A phenylalanine sits amid a helical face of small ribosomal subunit protein bS20 from Anaplasma marginale, surrounded by alanines, valines, leucines and charged side chains. This face was the target for a nanobody. All structures and binding effects described here were computed, not measured in a laboratory.

Target sequence: MPNHSSAKKMVRVIKERTFSNRVRKSRVRNSVKKFLAVLESKGHLEDAVTAFRAAESNIHKCVNKGVMHRNTAARKVKSLAAKLKAFDLSLQGTST

Starting nanobody: EVQLVESGGGLVQAGGSLRLSCVASGITSSGFIIAWYRQPPGNERDWVATIFRLVSDYADSVKGRFTVSRDNAKNTLYLQMNSLEPEDTATYYCWDYFRIIWGQGTLVTVSS

In silico complex, binder last:
Amino acid sequence: MPNHSSAKKMVRVIKERTFSNRVRKSRVRNSVKKFLAVLESKGHLEDAVTAFRAAESNIHKCVNKGVMHRNTAARKVKSLAAKLKAFDLSLQGTST
Amino acid sequence: EVQLVESGGGLVQAGGSLRLSCVASGITSSGFIIAWYRQPPGNERDWVATIFRLVSDYADSVKGRFTVSRDNAKNTLYLQMNSLEPEDTATYYCWDYFRIIWGQGTLVTVSS
């Protein structure tokens, strides 16, 4: 009987933490999508760097909250950095 | 291979300035995206600034106070820190996104 109110509080806390983690993962997904869209639209390098930083920031927040392992995050950020580097090279080679 | 060595840290009064250096072979090449991070005592590493070519971006907490620049002749990246505050106290690192190697960093202590 003493555990009923503790169990109810525990369920609410778990739901709140699960929702927050879902929001963090969604922010990563959306900022990565925005970054890729900047690359596909052949936007300015400054816009690409800004979008890359927003994605990296969201990824690091996931690591800080235990939503993503640091090694997974490092690989993801490295992959985004490689795309930014390739984009920069394509800008140098696409003037017609 | 890129090796990164930070220097220039020390003890400074609030409101003061320091310039940190990051020396690396190849840091001046156009292919490297380099960042400054800092780790306050007992806390996680925080992003400070990123530079790629002439494009730079800064954390909101340091905008207007910190400036990243590079000297291609010396293979050196600089972080100029002005109007330092006690919350800027941290070990500062430069970091290459393509090589996941952290150096020892350079300690900056800002006293009130």

Numbering runs sequentially along each chain, not by an antibody scheme. Both starting chains had a T50, an F52 and an R53, so ownership matters. A script chose the substitutions, always in the binder, and applied them to the best design so far, called the working design.

## Trial 1: I33L+F52L+F98L

Binder I33, in CDR1, packed against target A81 and L84. Binder F52, in CDR2, met target L45, V49, L84 and D88, while F98, in CDR3, lay on target A81, A82 and K85. When I33L+F52L+F98L was introduced, predicted binding improved greatly, and this became the working design.

The leucines kept those partners, L33 also reached target F52, and binder R53 picked up target Q92. Leucine may fit this largely aliphatic surface more comfortably than a rigid ring, though no single substitution could be credited.

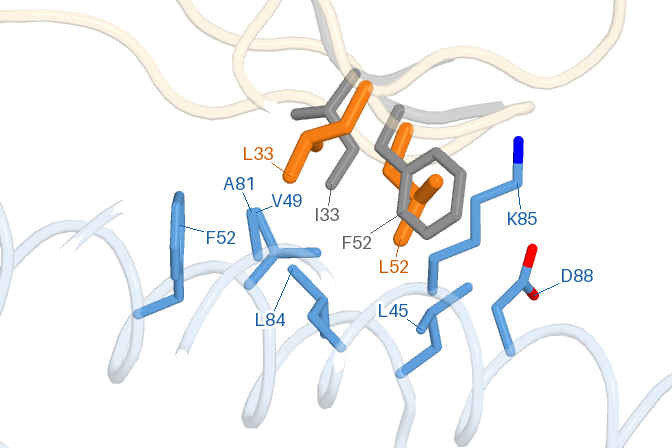
Binder F52L and I33L near target L45, V49, F52, A81, L84 and D88, with old side chains gray, new ones orange and target residues blue. In every panel, a dashed line is a polar contact in that particular model; a bond that most other predictions lack is treated as absent in the text.

## Trial 2: L33F+R53F+I100L

L33 rested on target F52, A81 and L84. Binder R53 formed a salt bridge with target D88 and touched Q92, and I100 in CDR3 met target A74 and K78. With L33F+R53F+I100L made, binding was likely to be far poorer.

The variant had no reliably modelled position on the target. Losing the salt bridge or crowding position 33 could have been responsible.

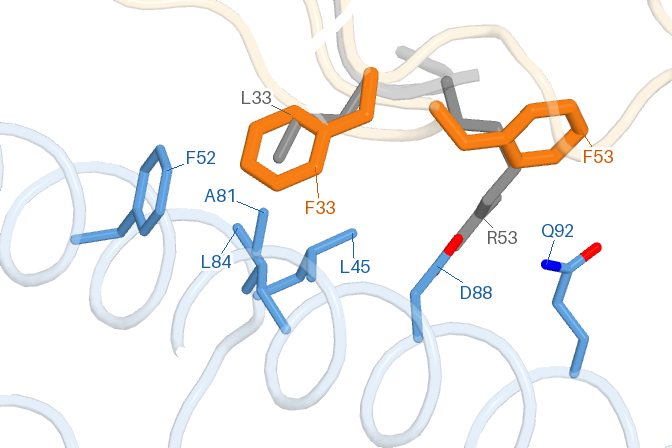
L33F and R53F laid onto the earlier design's pose, near target F52, A81, L84, D88 and Q92.

## Trial 3: L52T

Binder L52 sat against target L45, V49, L84 and D88. With L52T, the modelled complex seemed much more loosely bound.

Threonine only grazed target L45, V49 and D88, and lost L84. It was probably too short and polar to fill this mostly hydrophobic patch.

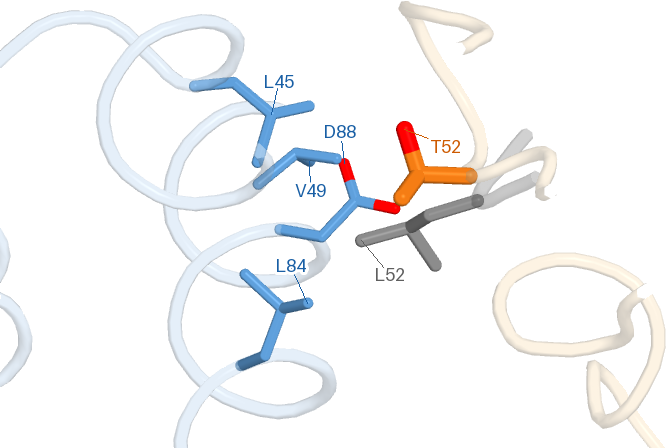
L52T beside target L45, V49, L84 and D88.

## Trial 4: L33W+V55M+D57A+Y97L

L33 contacted target F52, A81 and L84. In CDR2, V55 packed against target L45, E46 and V49, and D57 brushed target V49, T50 and R53. CDR3's Y97 lay against target F52, E56 and V77, hydrogen bonding to E56. The L33W+V55M+D57A+Y97L variant, set against the working design, was predicted to be a far weaker binder.

No dependable binding arrangement emerged. Tryptophan may have overfilled position 33, and leucine could not supply the tyrosine's hydrogen bond, but the effects were inseparable.

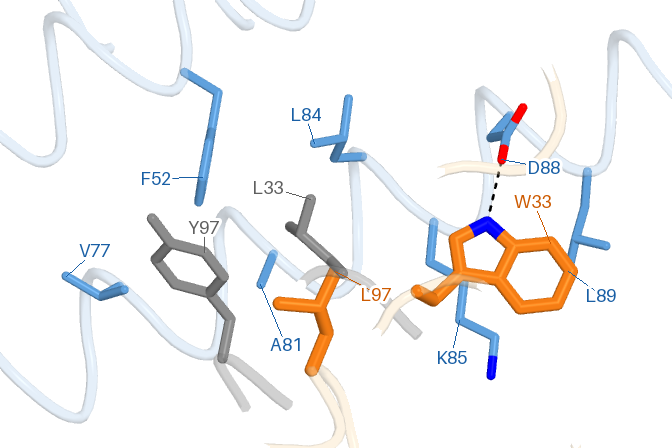
Y97L and L33W near target F52, V77, A81 and L84.

## Trial 5: Y97W

Here only Y97 changed, the residue that leaned on target F52 and V77 and hydrogen bonded to E56. Versus the working design, Y97W was predicted to be much the weaker binder.

Its placement on the target was uncertain. Aromatic character was evidently not enough: tryptophan is bulkier and lacks the hydroxyl that probably anchored tyrosine to the glutamate.

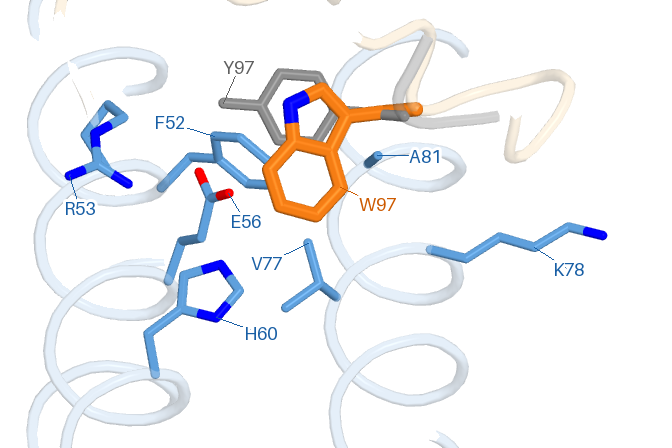
Y97W laid onto the earlier design's pose, near target F52, E56 and V77.

## Trial 6: F32D+D57H+Y97N

F32 in CDR1 just reached target K85, D57 skimmed target V49, T50 and R53, and Y97 engaged target F52, E56 and V77. When F32D+D57H+Y97N was introduced, computed binding weakened sharply.

The model could not settle on a complex. Asparagine can donate hydrogen bonds but has neither tyrosine's reach nor its ring, a plausible cause, though the other substitutions may have contributed.

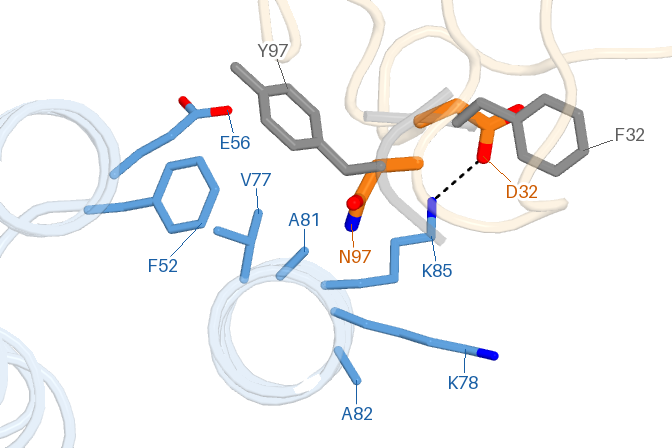
Y97N and F32D near target F52, E56, V77 and K85.

## Trial 7: S29A+S30G+G31I+L54S

S30 in CDR1 lightly touched target K85. Its neighbours S29 and G31, and L54 in CDR2, had no lasting target contact. With S29A+S30G+G31I+L54S made, binding was expected to be comparable, and the working design stood.

None of the new residues held a steady contact, although binder R53 added packing against its salt-bridge partner, target D88. These positions probably lay too far outside the interface to matter much.

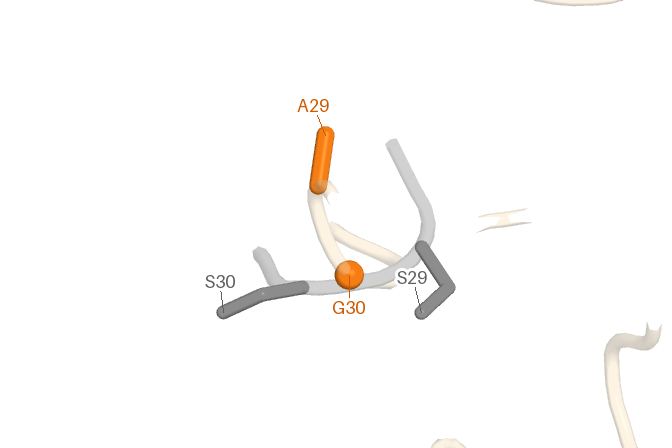
S30G and S29A, with no target residue close enough to be drawn.

## Trial 8: I100Q

I100 rested against target A74 and K78. With I100Q, the predicted complex seemed more tightly bound, and the substitution was carried forward.

Glutamine kept target K78 but not A74, while binder R53 gained packing against target D88. These small shifts did not clearly explain the improvement.

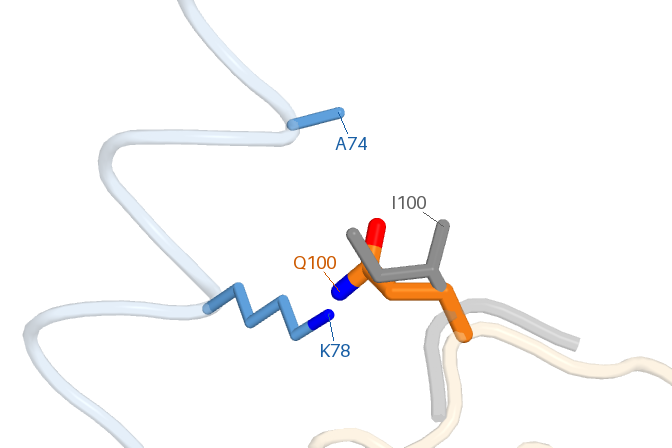
I100Q beside target A74 and K78.

## Trial 9: L52Y+V55W+L98H

In the updated working design, L52 met target V49, L84 and D88, V55 met target L45, E46 and V49, and L98 met target A81, A82 and K85. Set against it, the L52Y+V55W+L98H variant was a much weaker binder in the predictions.

Y52 hydrogen bonded to target D88 and touched L45, but lost L84. W55 traded target L45 and E46 for R53, H98 lost target A82, and Y97 lost a contact with target A81. The larger rings may have disrupted close packing at a cost that the new hydrogen bond could not repay.

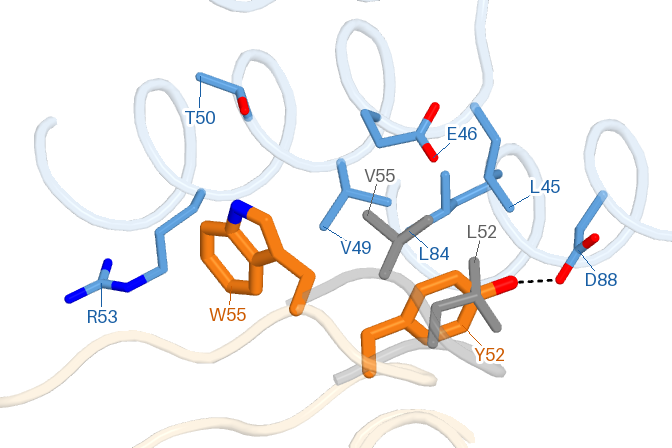
L52Y and V55W near target L45, E46, V49, R53, L84 and D88.

## Trial 10: S30R+G31I+I34M+D57L

S30 grazed target K85, G31 and I34 made no consistent target contact, and D57 lay against target R53. Versus the working design, S30R+G31I+I34M+D57L was predicted to be the stronger binder, and it took over that role.

L57 packed against target V49, T50 and R53, while R30, I31 and M34 had no steady target partners. Binder F32 settled onto target K85, and Y97 lost contact with target A81. Leucine's broader nonpolar contact was a plausible source of the gain, but D57L was never tested alone.

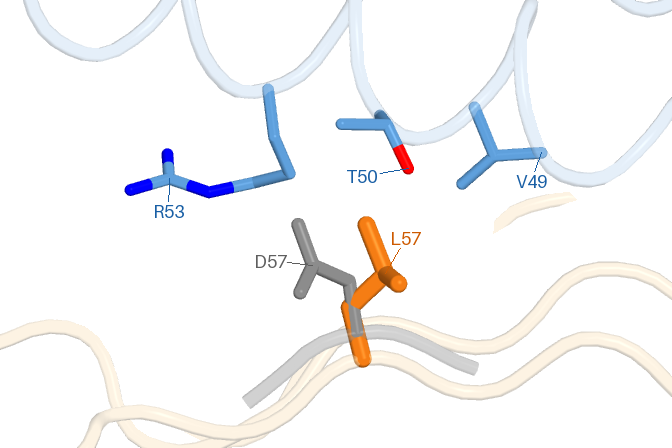
D57L beside target V49, T50 and R53.

## Trial 11: Y97W

Y97 still packed against target F52 and V77 and hydrogen bonded to E56. When Y97W was introduced into this newer background, predicted binding fell steeply.

Once more, no trustworthy complex was modelled. The intervening changes had apparently not eased the need for tyrosine's shape and hydroxyl.

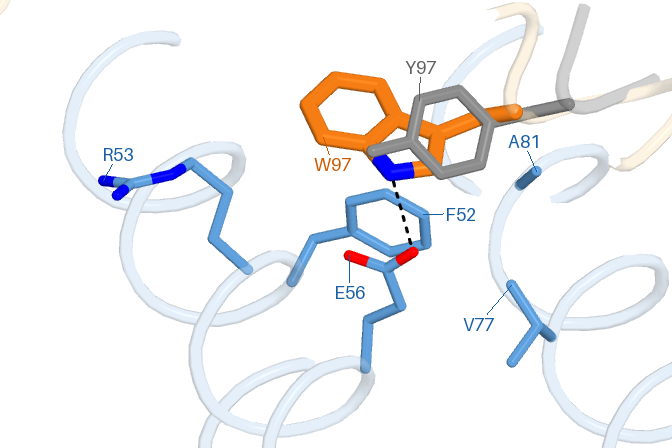
Y97W near target F52, R53, E56, V77 and A81.

## Trial 12: F32K+L33D+L57S+L98K

F32 touched target K85, and L33 touched target F52, A81 and L84. L57 covered target V49, T50 and R53, and L98 covered target A81, A82 and K85. With F32K+L33D+L57S+L98K made, binding was expected to be far poorer.

The binder found no convincing placement. Charged and polar groups had replaced much of its hydrophobic surface, and the new lysines may also have been repelled by target K85.

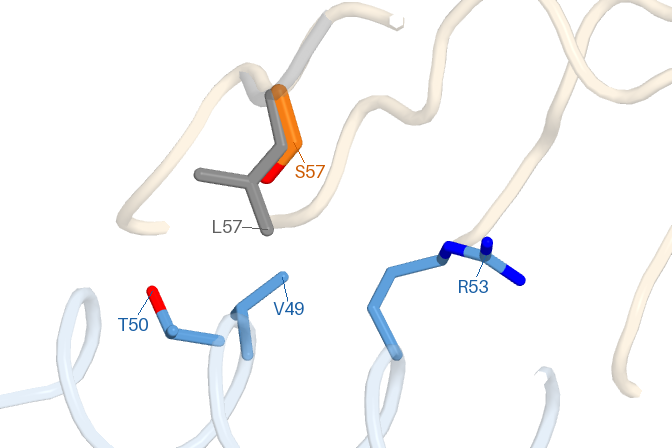
L57S laid onto the earlier design's pose, near target V49, T50 and R53.

## Trial 13: L52R+Y97V+L98V

L52 contacted target V49, L84 and D88, Y97 contacted target F52, E56 and V77, and L98 contacted target A81, A82 and K85. With L52R+Y97V+L98V, the computed complex seemed far more loosely bound.

Its geometry was too uncertain to read contacts from. Likely liabilities included a charge on the hydrophobic patch, shorter CDR3 side chains and the missing hydrogen bond to target E56.

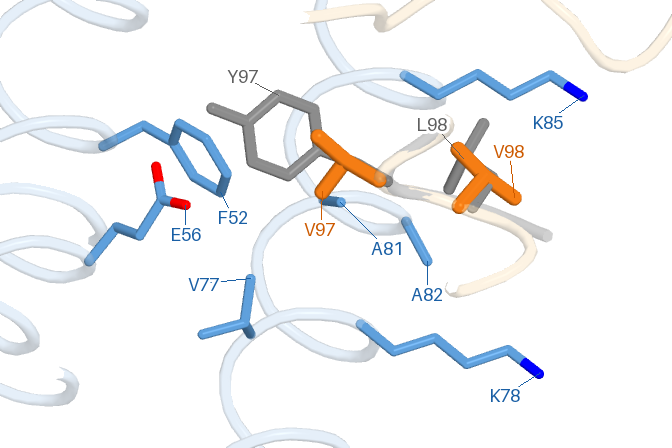
Y97V and L98V laid onto the earlier design's pose, near target F52, E56, V77, A81, A82 and K85.

## Trial 14: L57I

L57 lay across target V49, T50 and R53. The L57I variant, set against the working design, was predicted to be a roughly equivalent binder and was not kept.

Isoleucine held target V49 and R53 but not T50, suggesting that either branched hydrophobic shape could serve here.

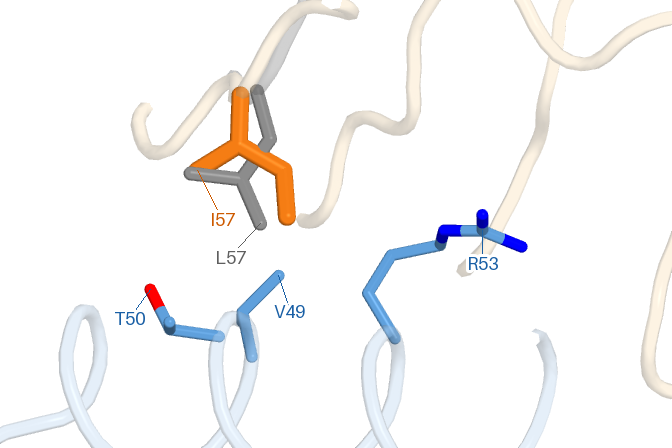
L57I beside target V49, T50 and R53.

## Trial 15: Q100L

Q100 by now touched both target A74 and K78. Versus the working design, Q100L was probably an equally good binder by prediction, so glutamine stayed.

Leucine touched only target K78, and the backbone of binder L98 gained a hydrogen bond to that lysine. Since leucine matched glutamine, polarity alone was unlikely to explain the earlier gain over isoleucine.

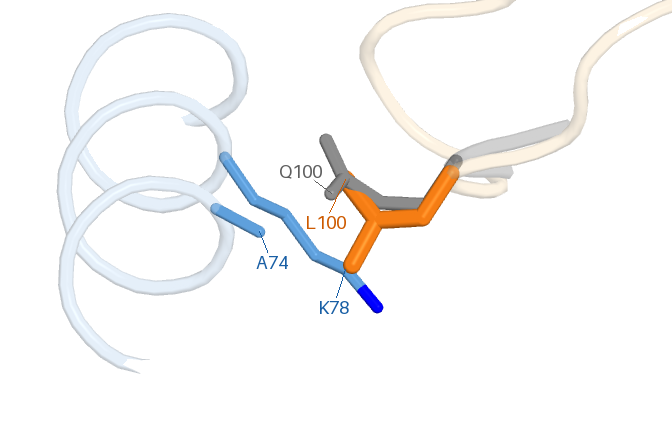
Q100L beside target A74 and K78.

## Trial 16: R53F

Binder R53 packed against target D88 and Q92 and formed a salt bridge with D88. When R53F was introduced alone, predicted binding weakened drastically.

No well-defined complex remained, probably because phenylalanine could not pair with the aspartate's charge. This substitution might by itself have accounted for the loss in trial 2.

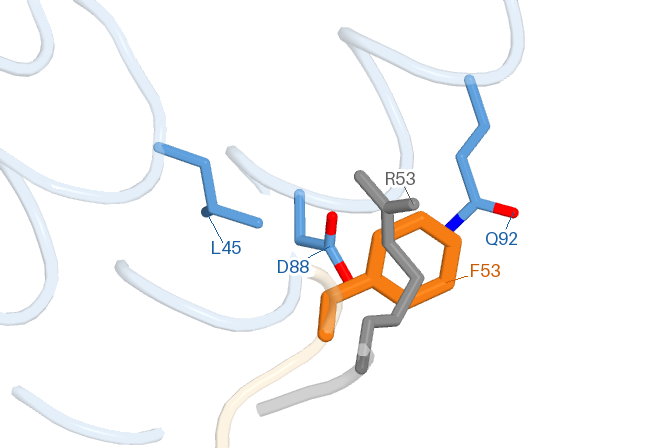
R53F laid onto the earlier design's pose, near target L45, D88 and Q92.

## What the target wanted

The best design came from trial 10 and carried S30R+G31I+I33L+I34M+F52L+D57L+F98L+I100Q. Its interface was modelled with confidence, and its predicted binding was far better than the starting nanobody's.

Best design: EVQLVESGGGLVQAGGSLRLSCVASGITSRIFLMAWYRQPPGNERDWVATILRLVSLYADSVKGRFTVSRDNAKNTLYLQMNSLEPEDTATYYCWDYLRQIWGQGTLVTVSS

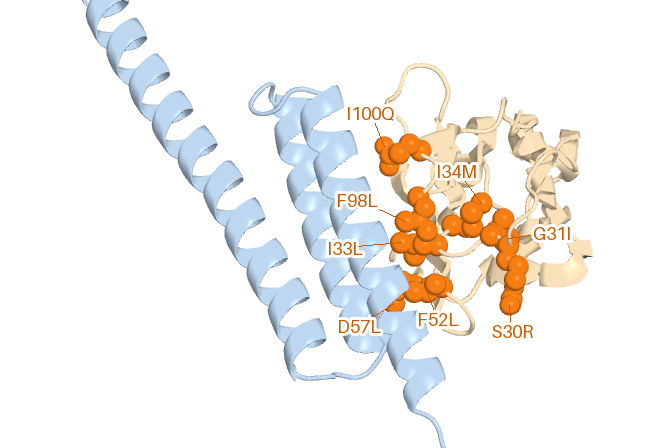
The whole final complex, with the target pale blue, the binder pale orange and side chains that differ from the start as orange spheres.

The predictions favored keeping two polar anchors: binder Y97, packed against target F52 and hydrogen bonded to E56, and binder R53, paired with target D88. Framework Y37 also hydrogen bonded to target E56, and binder W47 and T50 packed against target R53, though none of these three was varied.

Around the anchors, the predictions favored medium-sized aliphatic side chains. That meant leucine at binder positions 33, 52 and 98, covering target V49, F52, A81, A82 and L84, with valine at 55 and leucine or isoleucine at 57. Binder F32 rested on target K85. Position 100 accepted glutamine or leucine, and positions 29 to 31 and 54 appeared tolerant.

The predictions argued against replacing either anchor or shrinking L52 to threonine. Bulky rings or charges at the aliphatic positions also looked best avoided, although that evidence came from combined substitutions.